# Mutating a nanobody against Utp24

The nanobody covered a patch of Utp24, a 30S processome protein from Thermoproteota, where strands lay beside a helix. Isoleucines, leucines and a tyrosine gave this surface a hydrophobic centre, bordered by charged side chains. All structures here were generated by a model, and all binding effects were predicted from them, not measured.

Target sequence: MEAHRMGSDKIAKRTLVLLDSNALLQLYKGVHLFEDIESALESSPEYICPDAILNELEKLSVGKGEIMRAAKLALEIAREKCKTIVTGEESGDRALIKLAAYLSEKGERVLVATSDRELRRKLSILGIKTAYYRESQHRFEVEAKDVL

Starting nanobody: EVQLVESGGGLVEAGGSLRLSCVASGLTFSDYSMAWFRQVPGQEREFVSHIIRRGEFTYYADSVKGRFTISRDNAKNAMYLQMNELKPDDTAVYYCAASTDGSPFLTDPDEYDFWGQGTQVTVSS

Predicted structure:
Amino acid sequence: MEAHRMGSDKIAKRTLVLLDSNALLQLYKGVHLFEDIESALESSPEYICPDAILNELEKLSVGKGEIMRAAKLALEIAREKCKTIVTGEESGDRALIKLAAYLSEKGERVLVATSDRELRRKLSILGIKTAYYRESQHRFEVEAKDVL
Amino acid sequence: EVQLVESGGGLVEAGGSLRLSCVASGLTFSDYSMAWFRQVPGQEREFVSHIIRRGEFTYYADSVKGRFTISRDNAKNAMYLQMNELKPDDTAVYYCAASTDGSPFLTDPDEYDFWGQGTQVTVSS
């Protein structure tokens, strides 16, 4: 007798982690973004990068200096680790909010990785949890408790 | 009875463009995620692109990113695939498919409940 494994897997929902450009830029400083999130979740999530976030990084990557190098690294890793969803929004913040709200409404477990305080406040109003870089701890922390 | 009918296939030179259409009947179209798959004889159906129900979020296979654009017109019960910069490797039968599942990565053919009969696209070199 063979159980229907596809149905069982869908009952055990995987966390969807949406990545903001400011979180990806921390990779250049040696921050272990993915490892920190995976450790906090005690699981392997799906990483999503809205197209607007990649576009922001691309714009930064043609500049100069340390930010340009950080953006090039962020792009390389994001293209490898993220699945890209086209949202129709040009702003990274609007793309993240729109996609996160939609996925949350559909019952997905959603986490947004961002250190932007204003974006975190907007997501909190929508009941969407965040992961953010904690400078004093030199690591990404996931917003407490109910995310897990 | 649910029906999905593809059209717009044909023969085109490499570098050319085609626009596929899929018209649906017998369902509340806006409640369905819609997708394009393609199949070369002797191979499994390959995911091309999908557009999520009620939103306009889209997702593309790596092989078609930047060249293909999926869209939908809920008032006309229609989904479209604009195919630009066509390559011989794009030659296949193209199928439209529909599912009530709202997952952002609905790339497995087994997740789709309804299928069209397909339209042939042939890209000559």

Numbering was sequential along each chain, not by an antibody scheme.

At the start, binder CDR2 placed F57 among target I85, T87, K98, L99 and Y102, with I52 against target Y102 and R53 near target K106. Binder T58 made a backbone-to-backbone hydrogen bond with target V86, which the binder's framework Y60 also touched, and binder Y59 lay over target K83 and T84. From CDR3, P104 met target L103, while F105 reached target I48, K83 and I85.

## Design 1: R54K/F57H/Y59R

When R54K/F57H/Y59R was introduced into the starting nanobody, predicted binding declined. The variant could not be placed reliably. Binder R54 had lacked a steady partner, so making the two contacting aromatics more polar seemed the likelier cause.

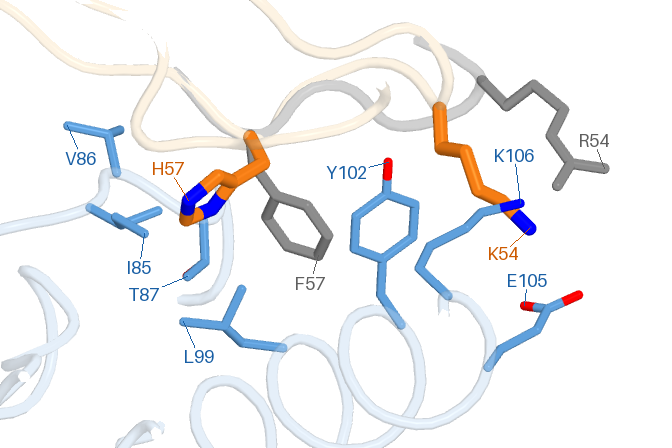
Binder F57H and R54K laid onto the earlier pose, with old side chains gray, new ones orange and target residues, including I85, L99 and Y102, blue. These views use one predicted model apiece and draw its polar contacts as dashes; the text counts only contacts that most of the models share.

## Design 2: F57Y

The F57Y variant was set against the running best, still the starting nanobody, and its predicted binding was inferior. No dependable pose emerged. The added hydroxyl may have been awkward to accommodate near target I85 and L99 in this background.

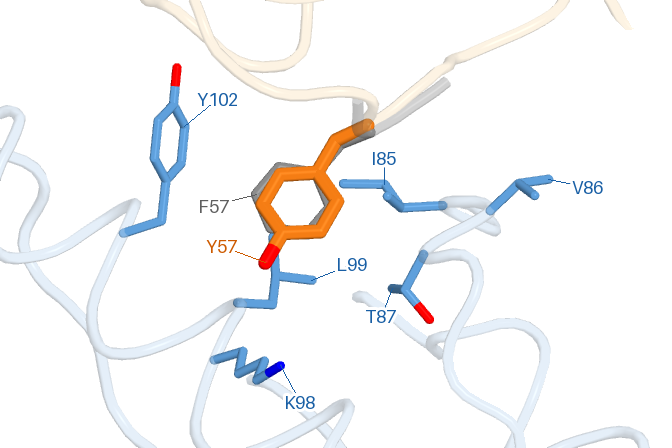
Binder F57Y among target I85, T87, K98, L99 and Y102.

## Design 3: Y59W/G102F

With Y59W/G102F, computed binding went down. Binder Y59 had covered target K83 and T84, while binder G102 only grazed target Y102. Either larger side chain could have crowded the interface, but the pose was too uncertain to tell.

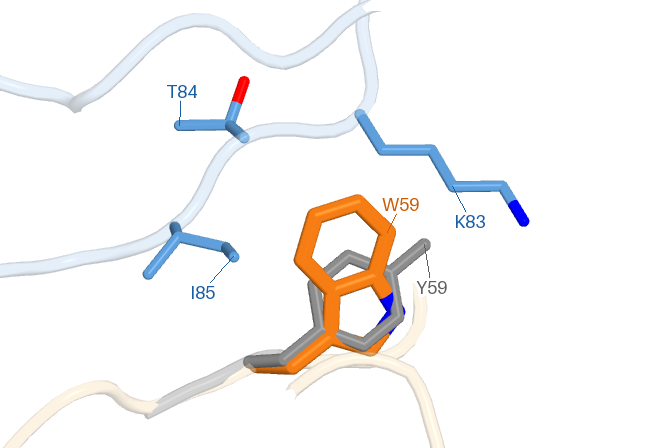
Binder Y59W laid onto the earlier pose beside target K83, T84 and I85.

## Design 4: R54N/E56Y/Y59Q

Owing to R54N/E56Y/Y59Q, the complex was predicted to weaken. Its geometry was left unresolved. Binder R54 had held no lasting contact and E56 merely brushed target V86, so suspicion fell on losing the ring over target K83 and T84.

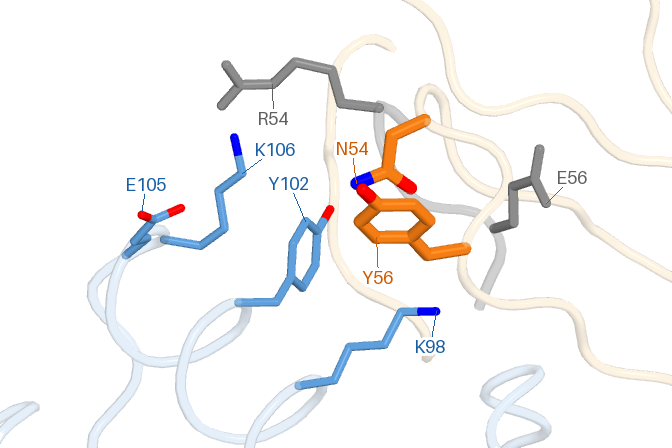
Binder E56Y and R54N with target K98, Y102, E105 and K106.

## Design 5: F57L

When F57L was introduced into the running best, modelled binding declined. The nanobody found no convincing position. Leucine remained hydrophobic, but perhaps could not span target strand residue I85 and helix residues L99 and Y102 as the broad ring had.

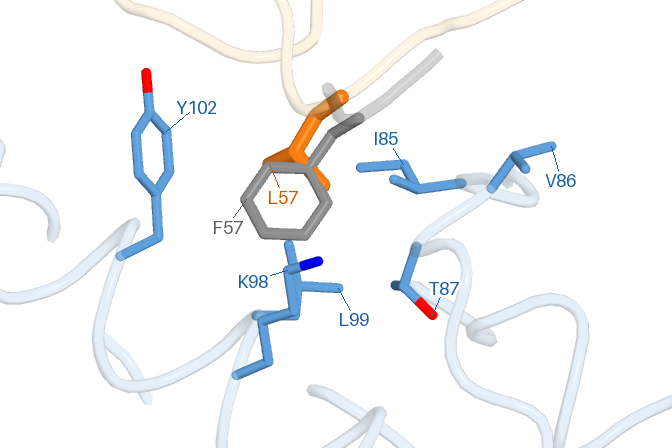
Binder F57L with target I85, T87, L99 and Y102.

## Design 6: R54K/Y59D/E111Q

Set against the running best, the R54K/Y59D/E111Q variant was inferior in predicted binding. Of these binder positions, only Y59 had touched the target consistently. Aspartate could in principle attract target K83, but it offered much less packing surface, and no trustworthy pose supported that pairing.

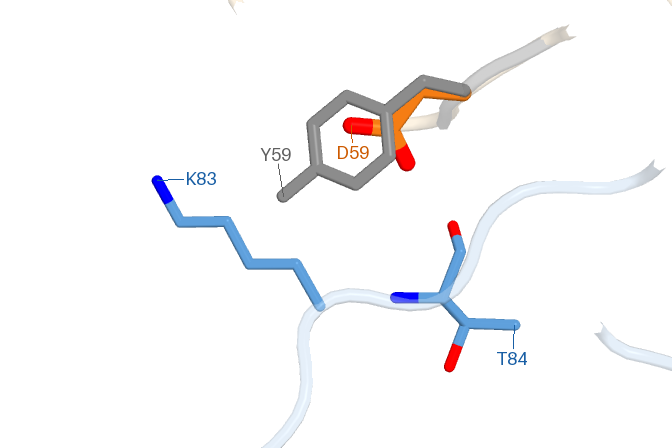
Binder Y59D laid onto the earlier pose next to target K83 and T84.

## Design 7: R53Y

With R53Y, predicted binding went up. Binder R53 had held a positive charge close to target K106, whereas the tyrosine made no consistent contact in this model. Relief of charge repulsion was therefore a plausible explanation. R53Y was carried forward in the new running best.

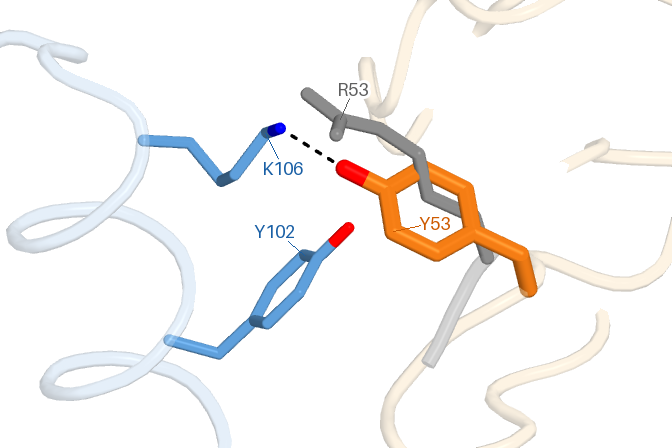
Binder R53Y with target Y102 and K106.

## Design 8: Y59H

Owing to Y59H, the modelled complex weakened. Its pose became uncertain too. This single mutation suggested that a smaller, more polar ring was a poor substitute for tyrosine along target K83 and T84.

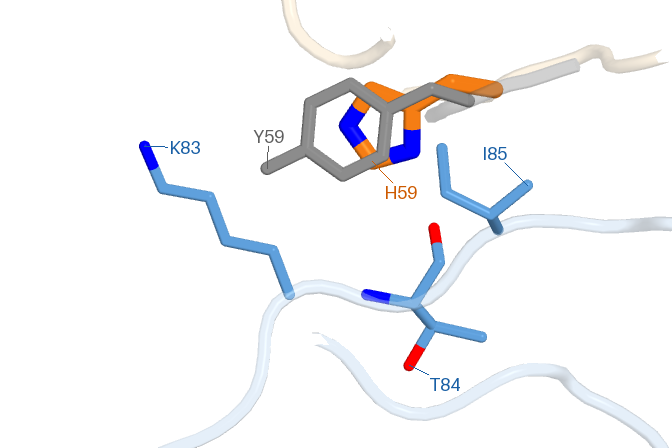
Binder Y59H beside target K83, T84 and I85.

## Design 9: R54W/F57M

When R54W/F57M entered the running best, predicted binding declined sharply. Tryptophan added bulk at a position without a steady partner, and flexible methionine replaced the ring between the target's strand and helix. Without a reliable structure, their effects could not be separated.

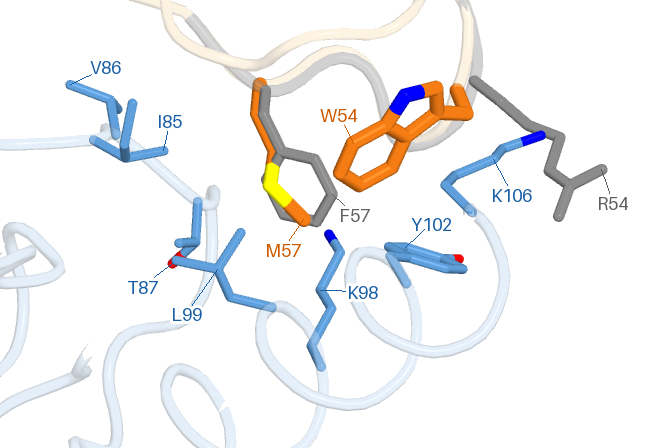
Binder F57M and R54W with target I85, L99, Y102 and K106.

## Design 10: Y59H/P104A/F105L

The Y59H/P104A/F105L variant was compared with the running best, and its computed binding was far inferior. No clear binding mode remained. Y59H had already hurt alone. Shrinking binder P104, then against target I85 and L103, and binder F105, against target E46, I48, K83 and I85, probably compounded the loss.

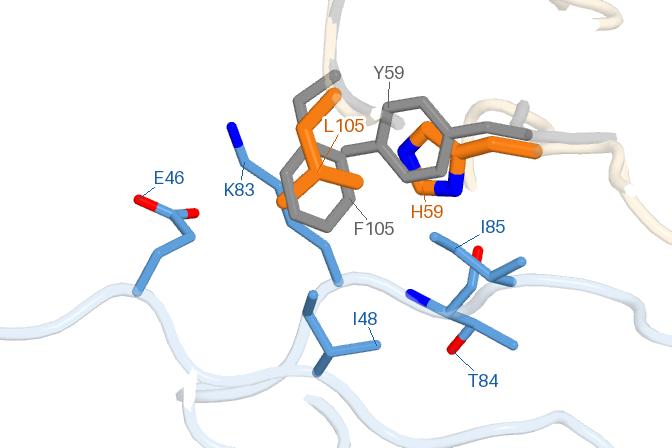
Binder F105L and Y59H with target E46, I48, K83, T84 and I85.

## Design 11: G102S/P104L

With G102S/P104L, predicted binding went up substantially. Binder S102 kept glycine's backbone hydrogen bond to target Y102 and added a hydrogen bond to target K106. Binder L104 retained proline's contacts with target I85 and L103 and also reached target L99, while binder Y59 picked up target I85. Fuller hydrophobic packing and the new polar contact may both have helped. The pair joined R53Y in the running best.

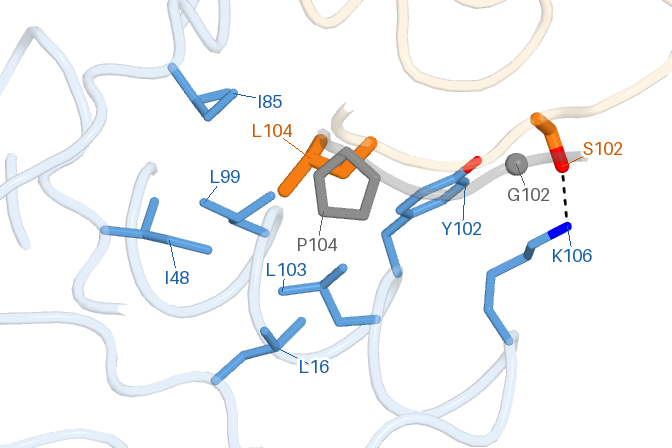
Binder P104L and G102S with target I85, L99, Y102, L103 and K106.

## Design 12: F57N/Y59K

Owing to F57N/Y59K, the complex was expected to weaken greatly. The model settled on no credible arrangement. Asparagine presumably suited the hydrophobic centre poorly, and lysine would have brought positive charge toward target K83 in place of a ring resting on it.

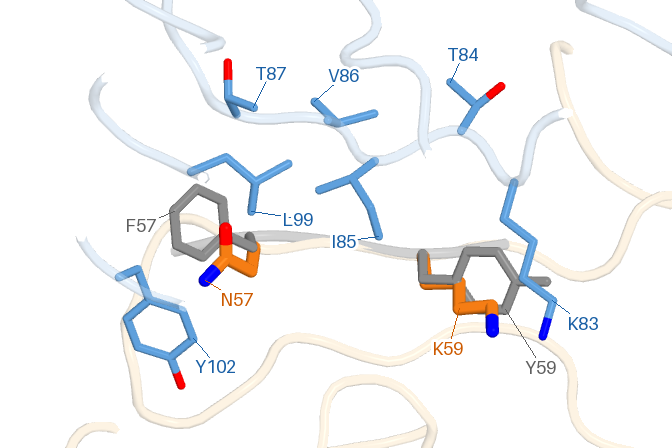
Binder F57N and Y59K laid onto the earlier pose with target K83, I85, L99 and Y102.

## Design 13: S102D/L104K

When S102D/L104K was introduced into the running best, computed binding declined steeply. Binder D102 exchanged serine's hydrogen bonds for a salt bridge with target K106. Binder K104 lost leucine's contacts with target I85, L99 and L103, only skimming target E108, and binder Y59 traded target I85 for T84. Burying a charge is costly, and the abandoned hydrophobic packing likely outweighed the salt bridge.

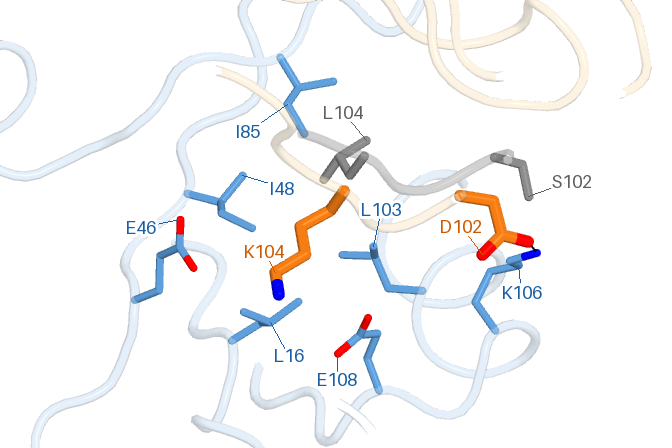
Binder L104K and S102D with target I85, L103, K106 and E108.

## Design 14: R54S/S102D/F105Y

The R54S/S102D/F105Y variant was set against the running best, and its predicted binding was superior. Binder R54 had by now acquired contact with target Y102 and a salt bridge to target E105, which serine gave up. Binder D102 again replaced hydrogen bonds with a salt bridge to target K106. Binder Y105 left target I48 and I85 but stayed against K83 and hydrogen-bonded to target E46.

Elsewhere, binder Y59 regained target T84 and binder L104 added target Y102. Better pairing with the charged border may have explained the gain, though no mutation was isolated. All three were carried forward.

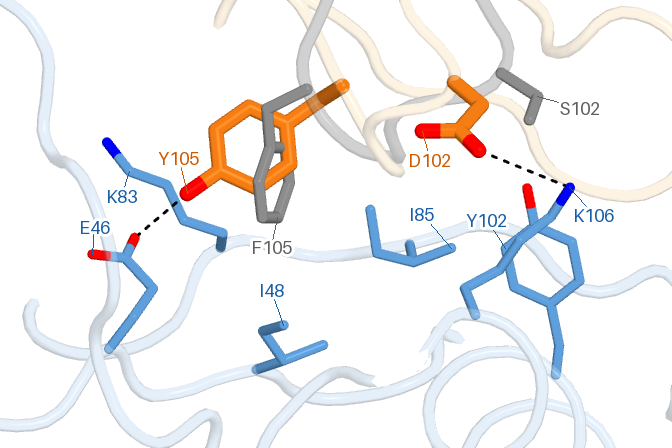
Binder F105Y and S102D with target E46, K83, Y102 and K106.

## Design 15: I52R/L104P

With I52R/L104P, modelled binding went down heavily. The nanobody's placement became unreliable. Arginine replaced a nonpolar contact with target Y102, on a helix bearing lysines, and proline probably surrendered some of leucine's reach across target I85, L99, Y102 and L103. Either could have contributed.

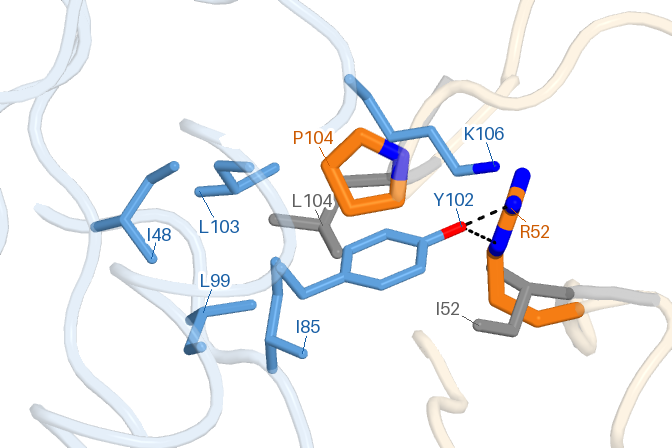
Binder L104P and I52R with target I85, L99, Y102, L103 and K106.

## Design 16: Y53R/F57Y/L104I

With Y53R/F57Y/L104I, the complex was predicted to stay about as strong as before. Binder Y53 had come to rest against target Y102 and K106, hydrogen-bonding to the latter, and arginine put like charges together again. Binder Y57 kept phenylalanine's contacts except target K98, while binder I104 swapped target L99 for I48.

A new salt bridge from binder E56 to target K98 and a hydrogen bond from binder D102 to target Y102 may have offset the losses. The running best was retained.

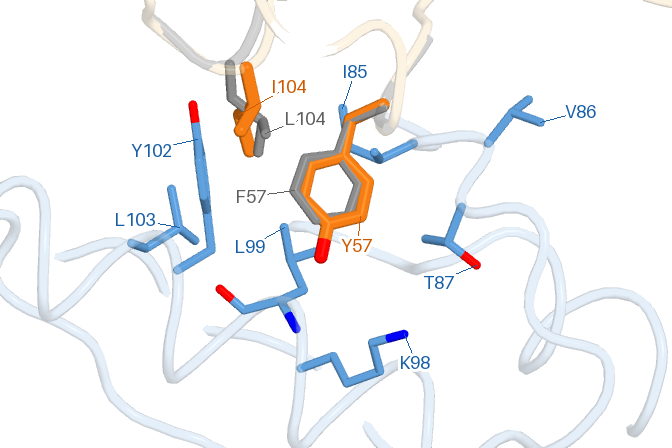
Binder F57Y and L104I with target I85, K98, L99, Y102 and L103.

## What the predictions favored

Design 14 was the best overall. It carried R53Y/R54S/G102D/P104L/F105Y relative to the start, and had far better predicted binding and a confidently modelled interface.

Final nanobody: EVQLVESGGGLVEAGGSLRLSCVASGLTFSDYSMAWFRQVPGQEREFVSHIIYSGEFTYYADSVKGRFTISRDNAKNAMYLQMNELKPDDTAVYYCAASTDDSLYLTDPDEYDFWGQGTQVTVSS

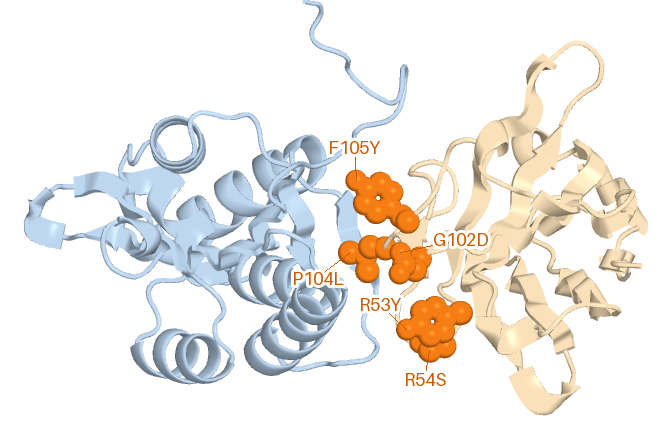
The whole final complex, with the target pale blue, the binder pale orange and side chains that differ from the start as orange spheres.

The predictions favored hydrophobic side chains over target I85, L99, Y102 and L103, supplied by binder I52, F57 and L104. Tyrosine at 57 and isoleucine at 104 were tolerated in one combination, although F57Y alone had set the starting nanobody back. Along the target strand, binder T58 and Y60, never mutated, held target V86, and binder Y59 covered target K83 to I85. Every design that replaced Y59 fared worse.

At the border, the preference was for complementary polar groups: serine or aspartate at binder 102 and a neutral tyrosine at 53 facing target K106, and a tyrosine at binder 105 able to hydrogen-bond with target E46. Binder 54 needed no contact of its own.

The predictions argued against small or non-aromatic replacements at binder 57 and 59, and against positive charge on the hydrophobic centre. They also suggested caution with positive charge beside the target's lysines.